Biochemist: The target is a CheY chemotaxis protein or a CheY-like REC (Receiver) domain, from Primorskyibacter.
Target sequence: MKKIIVVDDDATTRYMMSELLDTMGYECECVANGMACIALLRTYPENYSMVLMDIHMPGVTGLDTVSYIRTLEEDPPRSIPIVAITADSNFHARRTVQHYGLNDVLPKPVDMAQLSTTLKTYLGKAA
Starting binder: MSDKKISLNAAISIVHDFVKANPGDPEAVKYLVENMESYLGSDVTVDEFRAAAEEVMKKYKER

A model of the two together, with the target as the first chain:
């Protein structure tokens, strides 16, 4: 029903994430940058359940994208769950997560068990 | 004064305008943004960005 938005500038990562999510029974919309993510959320505010966001993208960063989403006047999509995916070990601190308006952080490479747990946490709860 | 670098907010607003013209087509959003991402962080003006987006959407509709 509702899709997960995957934001990553690397096509191999987008493909891998799409396959992982499909294996778990989730549909996704994969986009290459934060601008596309914001455009989808603003245009189709009821179509998406969660954002998986690579925060280290060239140009407009994932953090800029999160900040934009969190300042939107409409909800949905302002409160949509956003989970960062990063190879940067500096982002795994929980205080950093809340500081940037993120709900959680997953390391790269994405572990299927960790991803499954995270999806259940944010999609299995009543909004 | 003549060189206004496009902001993230202006770029998103322009993209959103074109997407609204193609309701129910997330592929249009992906196509447009994939072809426009190189302009983010460059010295293009709002008018230049919009003109480029118009050309991209013309190509999309010709597919």
């Amino acid at each position: 029903m509702k899709k997960i938005i995957v934001v990553d500038d690397d096509a191999t990562t987008r493909y891998m994430m799409s396959e992982l999510l499909d294996t778990m029974g989730y549909e996704c919309e994969c986009v290459a940058n934060g601008m596309a993510c914001i455009a989808l959320l603003r245009t189709y505010p009821e179509n998406y359940s969660m954002v998986l966001m690579d925060i280290h993208m060239p140009g407009v960063t994932g953090l800029d994208t999160v900040s934009y989403i969190r300042t939107l006047e409409e909800d949905p999509p302002r409160s949509i769950p956003i989970v960062a995916i990063t190879a940067d070990s500096n982002f795994h601190a929980r205080r950093t997560v809340q500081h940037y308006g993120l709900n959680d952080v997953l390391p790269k490479p994405v572990d299927m068990a960790q991803l499954s747990t995270t999806l259940k946490t944010y999609l299995g709860k009543a909004a | 004064m003549s060189d206004k670098k496009i902001s993230l907010n202006a770029a998103i607003s322009i993209v959103h305008d074109f997407v609204k013209a193609n309701p129910g087509d997330p592929e249009a959003v992906k196509y447009l943004v994939e072809n426009m991402e190189s302009y983010l962080g460059s010295d293009v003006t709002v008018d230049e960005f919009r003109a480029a987006a118009e050309e991209v959407m013309k190509k999309y509709k010709e597919r």
Whether each mutation strengthens, weakens or preserves binding is a computed judgement, not a measured one, and so are the structures. The first mutant is H16K/K30I, with one mutation in the binder's helix 1 and one in helix 2. How does it fare?

Structural biologist: Predicted binding is essentially unchanged, so the starting design stays the best design so far. H16K swaps an aromatic ring for a longer, positively charged chain, while K30I swaps a charged chain for a greasy one. Neither the starting design nor the mutant has a reliable predicted pose, so there are no contacts from which to explain the result.

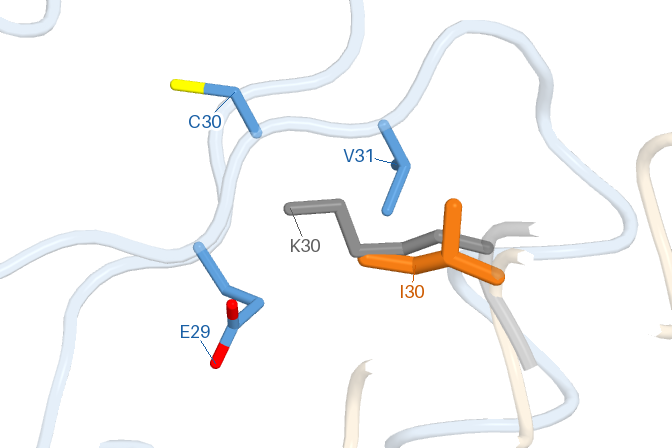
Close-up of the binder's K30I mutation, with the old side chain in gray, the new one in orange and target residues E29, C30 and V31 in blue. Each close-up shows one of several predicted models, with close polar atoms joined by dashes; a bond that most other predictions lack is treated as absent in the text.

Biochemist: Next is N9Y/D25E, again on the starting design. Position 9 is in helix 1, and 25 is in the loop before helix 2.

Structural biologist: Predicted affinity is lower, and the starting design is kept. N9Y puts a large aromatic side chain where a small polar one was; D25E keeps the acid but lengthens it. With no dependable pose before or after, the drop can't be assigned to either mutation.

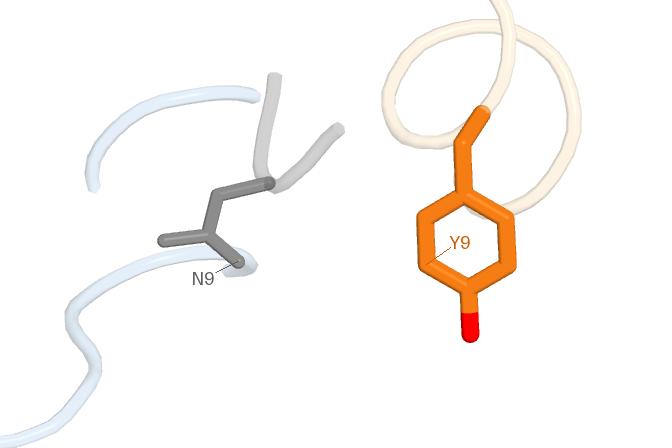
Close-up of the binder's N9Y mutation, with the old binder laid onto the new pose and no target residue close enough to be drawn.

Biochemist: D25E also appears in the next mutant, V19I/D25E. V19 is near the end of helix 1. Does the different partner matter?

Structural biologist: This pair is predicted to be harmful too, and the starting design remains the best. V19I adds only a little greasy bulk. D25E is common to both reduced mutants, which casts some suspicion on it, but it is never tried alone. Again, no trustworthy pose shows what either side chain does.

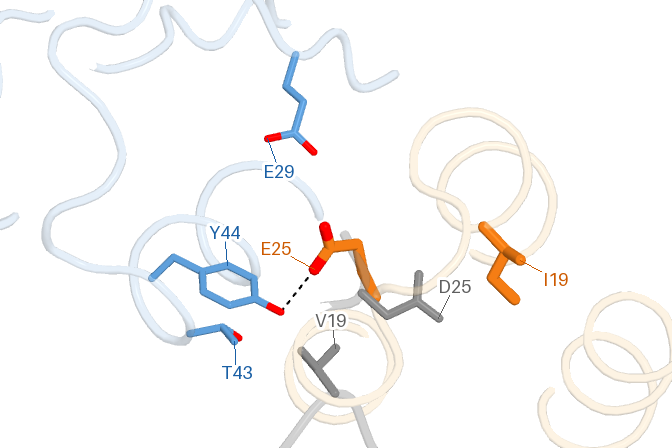
Close-up of the binder's V19I and D25E mutations, with target residues E29, T43 and Y44 drawn.

Biochemist: Now two changes in helix 2: K30M/V33W. One replaces a charge with a flexible greasy chain, and the other replaces valine with the largest side chain of all.

Structural biologist: Predicted binding is reduced, so this mutant is set aside. Tryptophan may simply be too big for position 33, but that is a guess: the interface is still not confidently placed, and K30M could share the blame.

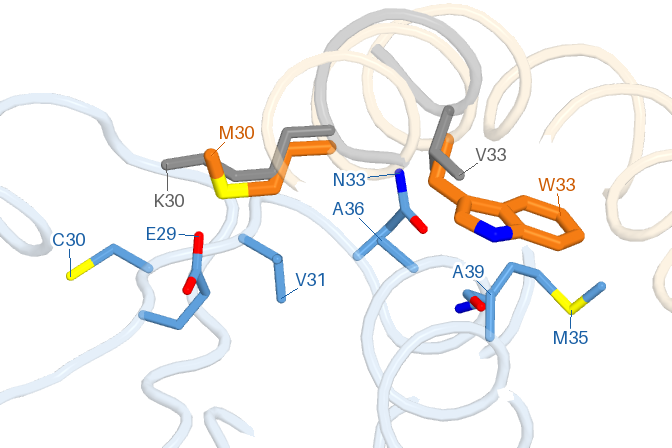
Close-up of the binder's V33W and K30M mutations, with target residues E29, C30, V31, N33, M35, A36 and A39 drawn.

Biochemist: What about P26A/L40F? P26 is at the start of helix 2, and L40 is in the loop after it.

Structural biologist: The pair is predicted to be harmless, with affinity about the same, and the starting design stays in place. One side chain shrinks and the other gains an aromatic ring. The prediction gives no secure contacts for either, so the two effects could be small or could cancel.

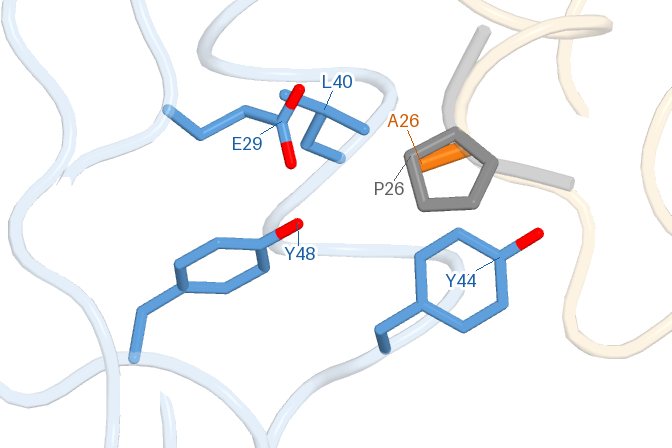
Close-up of the binder's P26A mutation, with target residues E29, L40, Y44 and Y48 drawn.

Biochemist: H16K returns, this time with V33A, which trims the helix 2 side chain instead of enlarging it.

Structural biologist: Predicted binding is greatly improved, and H16K/V33A becomes the best design so far. It also has a confident interface. The binder's A33 sits against M35 and A36 of the target, and its K16 lies along R42 and T43. K16 is close to the positive charge of R42, which is not an obvious advantage. A small side chain probably suits the space at 33, but no mutant separates the two mutations. H16K did nothing noticeable alongside K30I, which hints that V33A matters more.

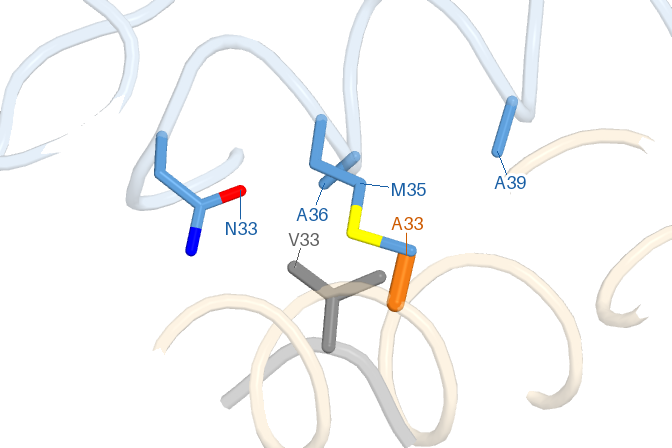
Close-up of the binder's V33A mutation, with target residues N33, M35, A36 and A39 drawn.

Biochemist: On that new best design, E34Y is a single mutation in helix 2. What does E34 do beforehand, and what does tyrosine do instead?

Structural biologist: Predicted affinity is lower, so E34 stays. The glutamate's side chain hydrogen-bonds to the backbone of the target's A32 and rests against V31, A32 and A36. Tyrosine keeps only the contact with A32. Elsewhere, the binder's K16 loses T43, and its E37 loses M35 and V60. As this is a lone mutation, the loss belongs to it: the bulky ring probably can't replace the compact, hydrogen-bonding acid.

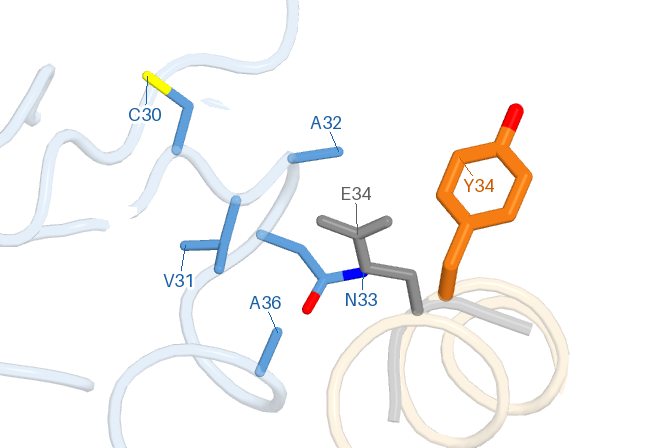
Close-up of the binder's E34Y mutation, with target residues C30, V31, A32, N33 and A36 drawn.

Biochemist: Then P26M/E34Q, also on the best design so far. Glutamine is nearly the same size as glutamate but has no charge.

Structural biologist: Predicted binding is strongly reduced, and the confident pose is gone. Before the change, the binder's P26 packs against the target's Y44, and E34 makes the contacts just described. Losing the negative charge at 34 may hurt, but P26M could be equally responsible. The best design is unchanged.

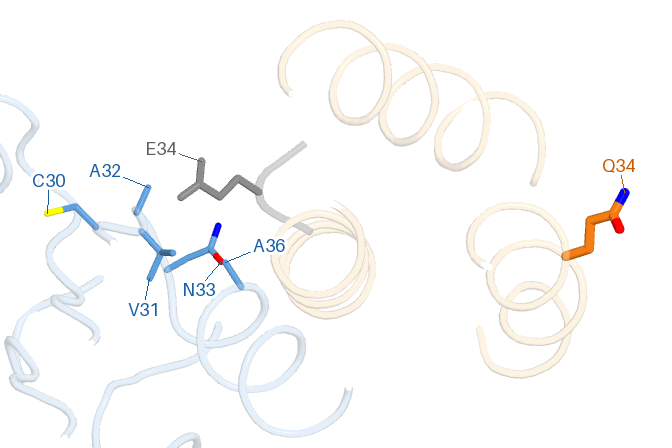
Close-up of the binder's E34Q mutation, laid onto the earlier design's pose, with target residues C30, V31, A32, N33 and A36 drawn.

Biochemist: N9F/F49Y moves an aromatic ring into helix 1 and adds a hydroxyl to one in helix 3. Does the target welcome that?

Structural biologist: The mutant is predicted to be harmful, and it is not carried forward. N9 starts with hydrogen bonds to the target's R42 and Y68; F9 can only stack against Y68. Position 49 grazes M35 both before and after. The binder's L8 gains V60 and V15 gains M35, but I12 loses R42, K16 loses T43 and E34 loses A36. The likeliest reason is that a greasy ring can't meet the polar needs of R42, though F49Y isn't ruled out.

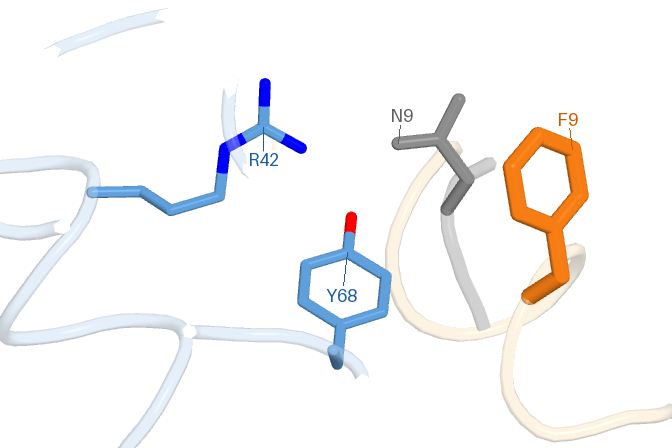
Close-up of the binder's N9F mutation, with target residues R42 and Y68 drawn.

Biochemist: Next, L8H/E34R: a polar ring for a greasy chain in helix 1, and a positive charge for a negative one in helix 2.

Structural biologist: Predicted affinity is much lower, and no reliable pose survives. Beforehand, the binder's L8 packs against the target's Y68, and E34 holds the backbone of A32. Histidine is a poorer greasy partner and arginine reverses the charge, so either could plausibly do harm. The pair doesn't say which does more, and the best design stays as it was.

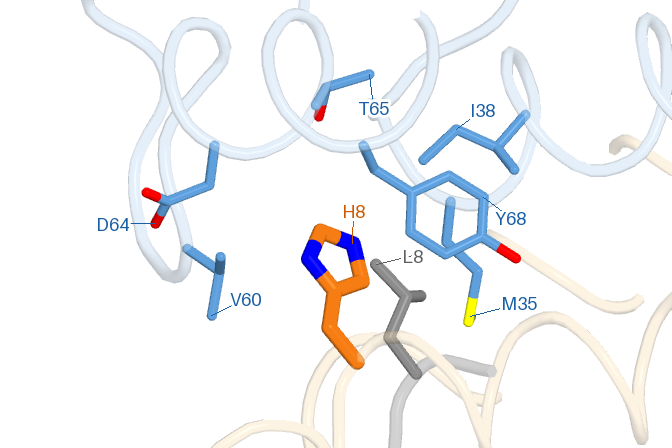
Close-up of the binder's L8H mutation, with target residues M35, I38, V60, D64, T65 and Y68 drawn.

Biochemist: K30I now comes alone, on the best design so far. K30 has a salt bridge with the target's E29, so what happens when it goes?

Structural biologist: Predicted binding is improved, and the K30I mutant becomes the best design so far. The lysine gives up that salt bridge, a hydrogen bond to the backbone of C30 and packing on V31. Isoleucine packs on E29, V31 and L40 of the target instead. Greasy contact with V31 and L40 apparently outweighs the lost polar ones. The binder's E27 also no longer sits near the like-charged E29. The same mutation brought no gain beside H16K in the starting design, so its benefit may depend on the surrounding interface.

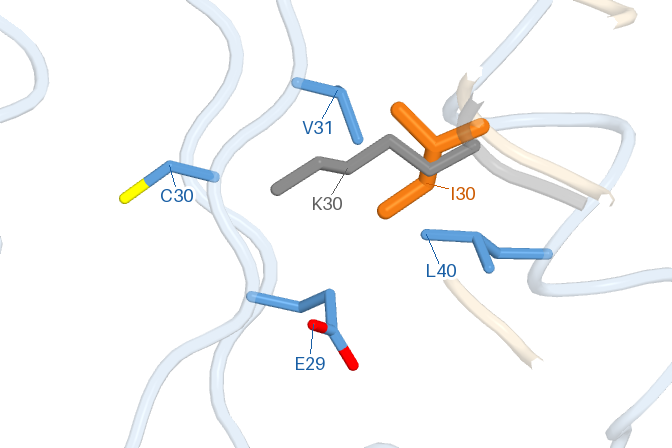
Close-up of the binder's K30I mutation, with target residues E29, C30, V31 and L40 drawn.

Biochemist: A11I/A33I enlarges two alanines, one in helix 1 and one in helix 2. Does more greasy surface help?

Structural biologist: No, predicted binding falls sharply, and both alanines stay. I11 packs on the target's M35, which A11 only grazes, and I33 adds A39 to the M35 and A36 contacts of A33. The binder's L8 gains M35 as well, yet E37 loses N33 and M35. Extra bulk may be crowding the helices and displacing E37, though the two mutations can't be separated.

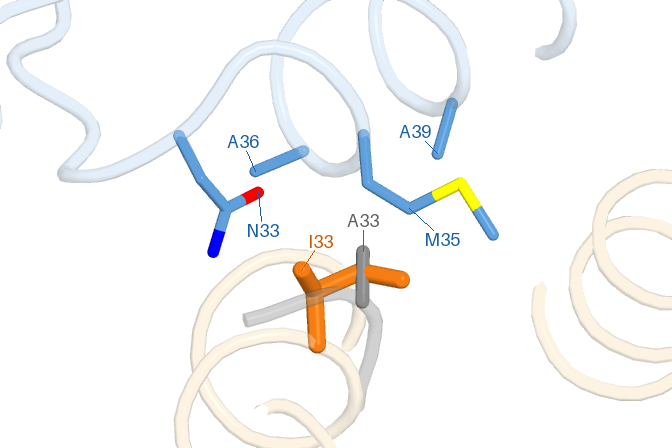
Close-up of the binder's A33I mutation, with target residues N33, M35, A36 and A39 drawn.

Biochemist: N9D/E37Y adds an acid in helix 1 and removes one from helix 2. What is at stake?

Structural biologist: The pair is predicted to be very harmful, leaving no confident pose, so the best design holds. In that design, the binder's N9 hydrogen-bonds to the target's Y68, while E37 hydrogen-bonds to N33 and packs on N33 and M35. Tyrosine lacks the acid's charge and is bulkier, which may cost those contacts. This mutant alone can't tell us whether N9D contributes.

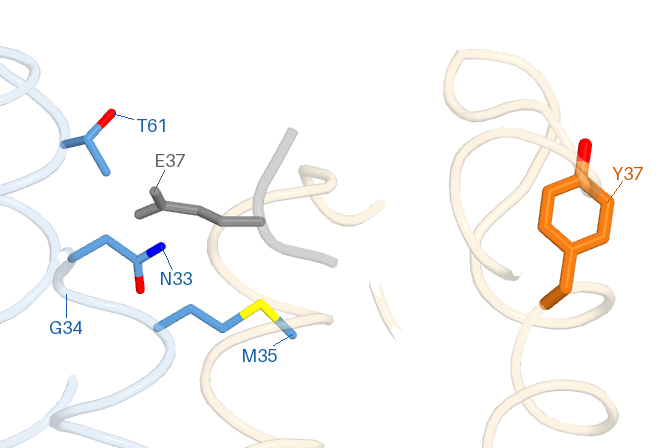
Close-up of the binder's E37Y mutation, laid onto the earlier design's pose, with target residues N33, G34, M35 and T61 drawn.

Biochemist: V19N/M36Y changes two side chains at the rim, each only just reaching the target: V19 near T43, M36 near M35.

Structural biologist: Predicted affinity is far lower, despite some new contacts. N19 packs on the target's T43 and hydrogen-bonds to Y44, and Y36 packs on M35. The binder's L8 and A11 also gain M35, while E37 loses it. That one loss hardly accounts for so large a drop, so the contacts leave it unexplained. The best design is kept.

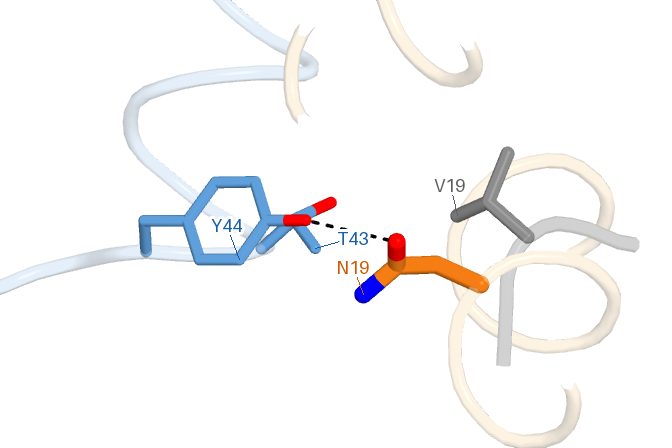
Close-up of the binder's V19N mutation, with target residues T43 and Y44 drawn.

Biochemist: N9D is back, now with S13D, so helix 1 gains two acids. S13 has no steady contact with the target beforehand.

Structural biologist: Predicted binding is improved, and N9D/S13D becomes the best design so far. D9 keeps the hydrogen bond to the target's Y68 and adds a salt bridge with R42; D13 forms a salt bridge with R42 too. The binder's K16 gains a hydrogen bond to the backbone of R42, and E34 regains packing on V31. Negative charge facing R42 is the natural explanation, although the two acids aren't tested apart. It also makes E37Y the likelier culprit in the earlier N9D mutant.

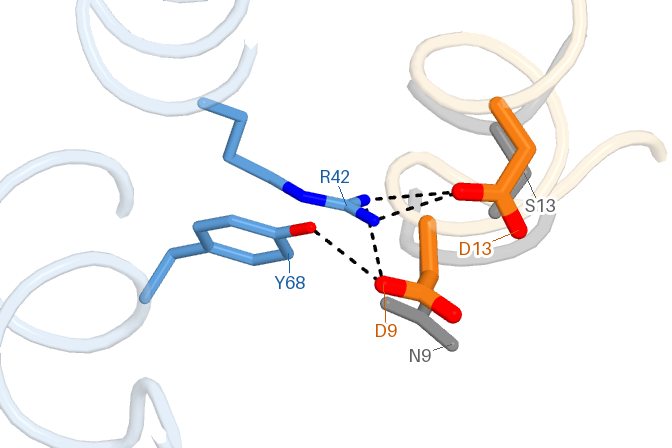
Close-up of the binder's N9D and S13D mutations, with target residues R42 and Y68 drawn.

Biochemist: And I6V/V56K, on that design? I6 is in the loop before helix 1, V56 is in helix 3, and neither touches the target steadily.

Structural biologist: Predicted affinity is lower, and the mutant is dropped. Both positions remain out of steady contact. The binder's I30 gains E29 and E34 loses V31, small shifts that don't really explain the result. An effect on the binder's own fold is possible, but the contacts can't show it.

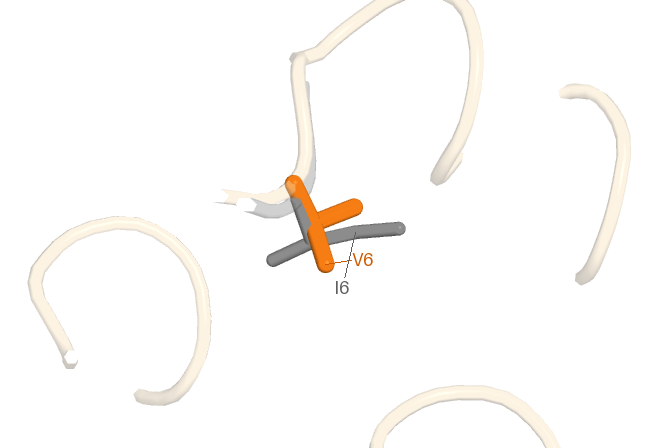
Close-up of the binder's I6V mutation, with no target residue close enough to be drawn.

Biochemist: So which design is best overall?

Structural biologist: The N9D/S13D mutant, which also carries H16K, V33A and K30I. It is predicted to bind far better than the starting design, through a confident interface.
Best design: MSDKKISLDAAIDIVKDFVKANPGDPEAVIYLAENMESYLGSDVTVDEFRAAAEEVMKKYKER

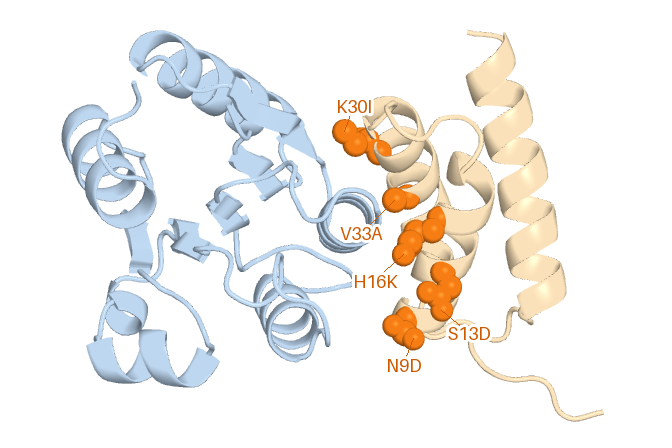
The whole final complex, with the target in pale blue, the binder in pale orange and the side chains that differ from the start shown as orange spheres.

Biochemist: What, then, does this target want from a binder?

Structural biologist: The predictions favor two helices, each with its own job. On helix 1, acids at 9 and 13 suit the target's R42, and a greasy ring at 9 looks unsuitable. L8 and I12 supply greasy contact to M35 and I38, with L8 also reaching Y68. K16 is accepted near R42, but its own benefit is unproven.

On helix 2, position 30 favors a greasy isoleucine against V31 and L40. Position 33 seems to want a small alanine beside M35 and A36, since tryptophan and isoleucine both appear in weaker pairs. V29 adds greasy packing on A39, L40, T43 and Y44.

Glutamate is the best choice seen at 34, where it holds the backbone of A32. Tyrosine alone is predicted to be worse there, and glutamine and arginine both occur in much weaker pairs. E37, which reaches N33, M35 and the backbone of V60, also looks worth keeping, though its only replacement came with another mutation.

What to avoid, on these predictions, is bulk at 33, loss of the acid at 34, and the assumption that more contacts mean tighter binding. The A11I/A33I and V19N/M36Y mutants both gain contacts and are still predicted to bind much less well.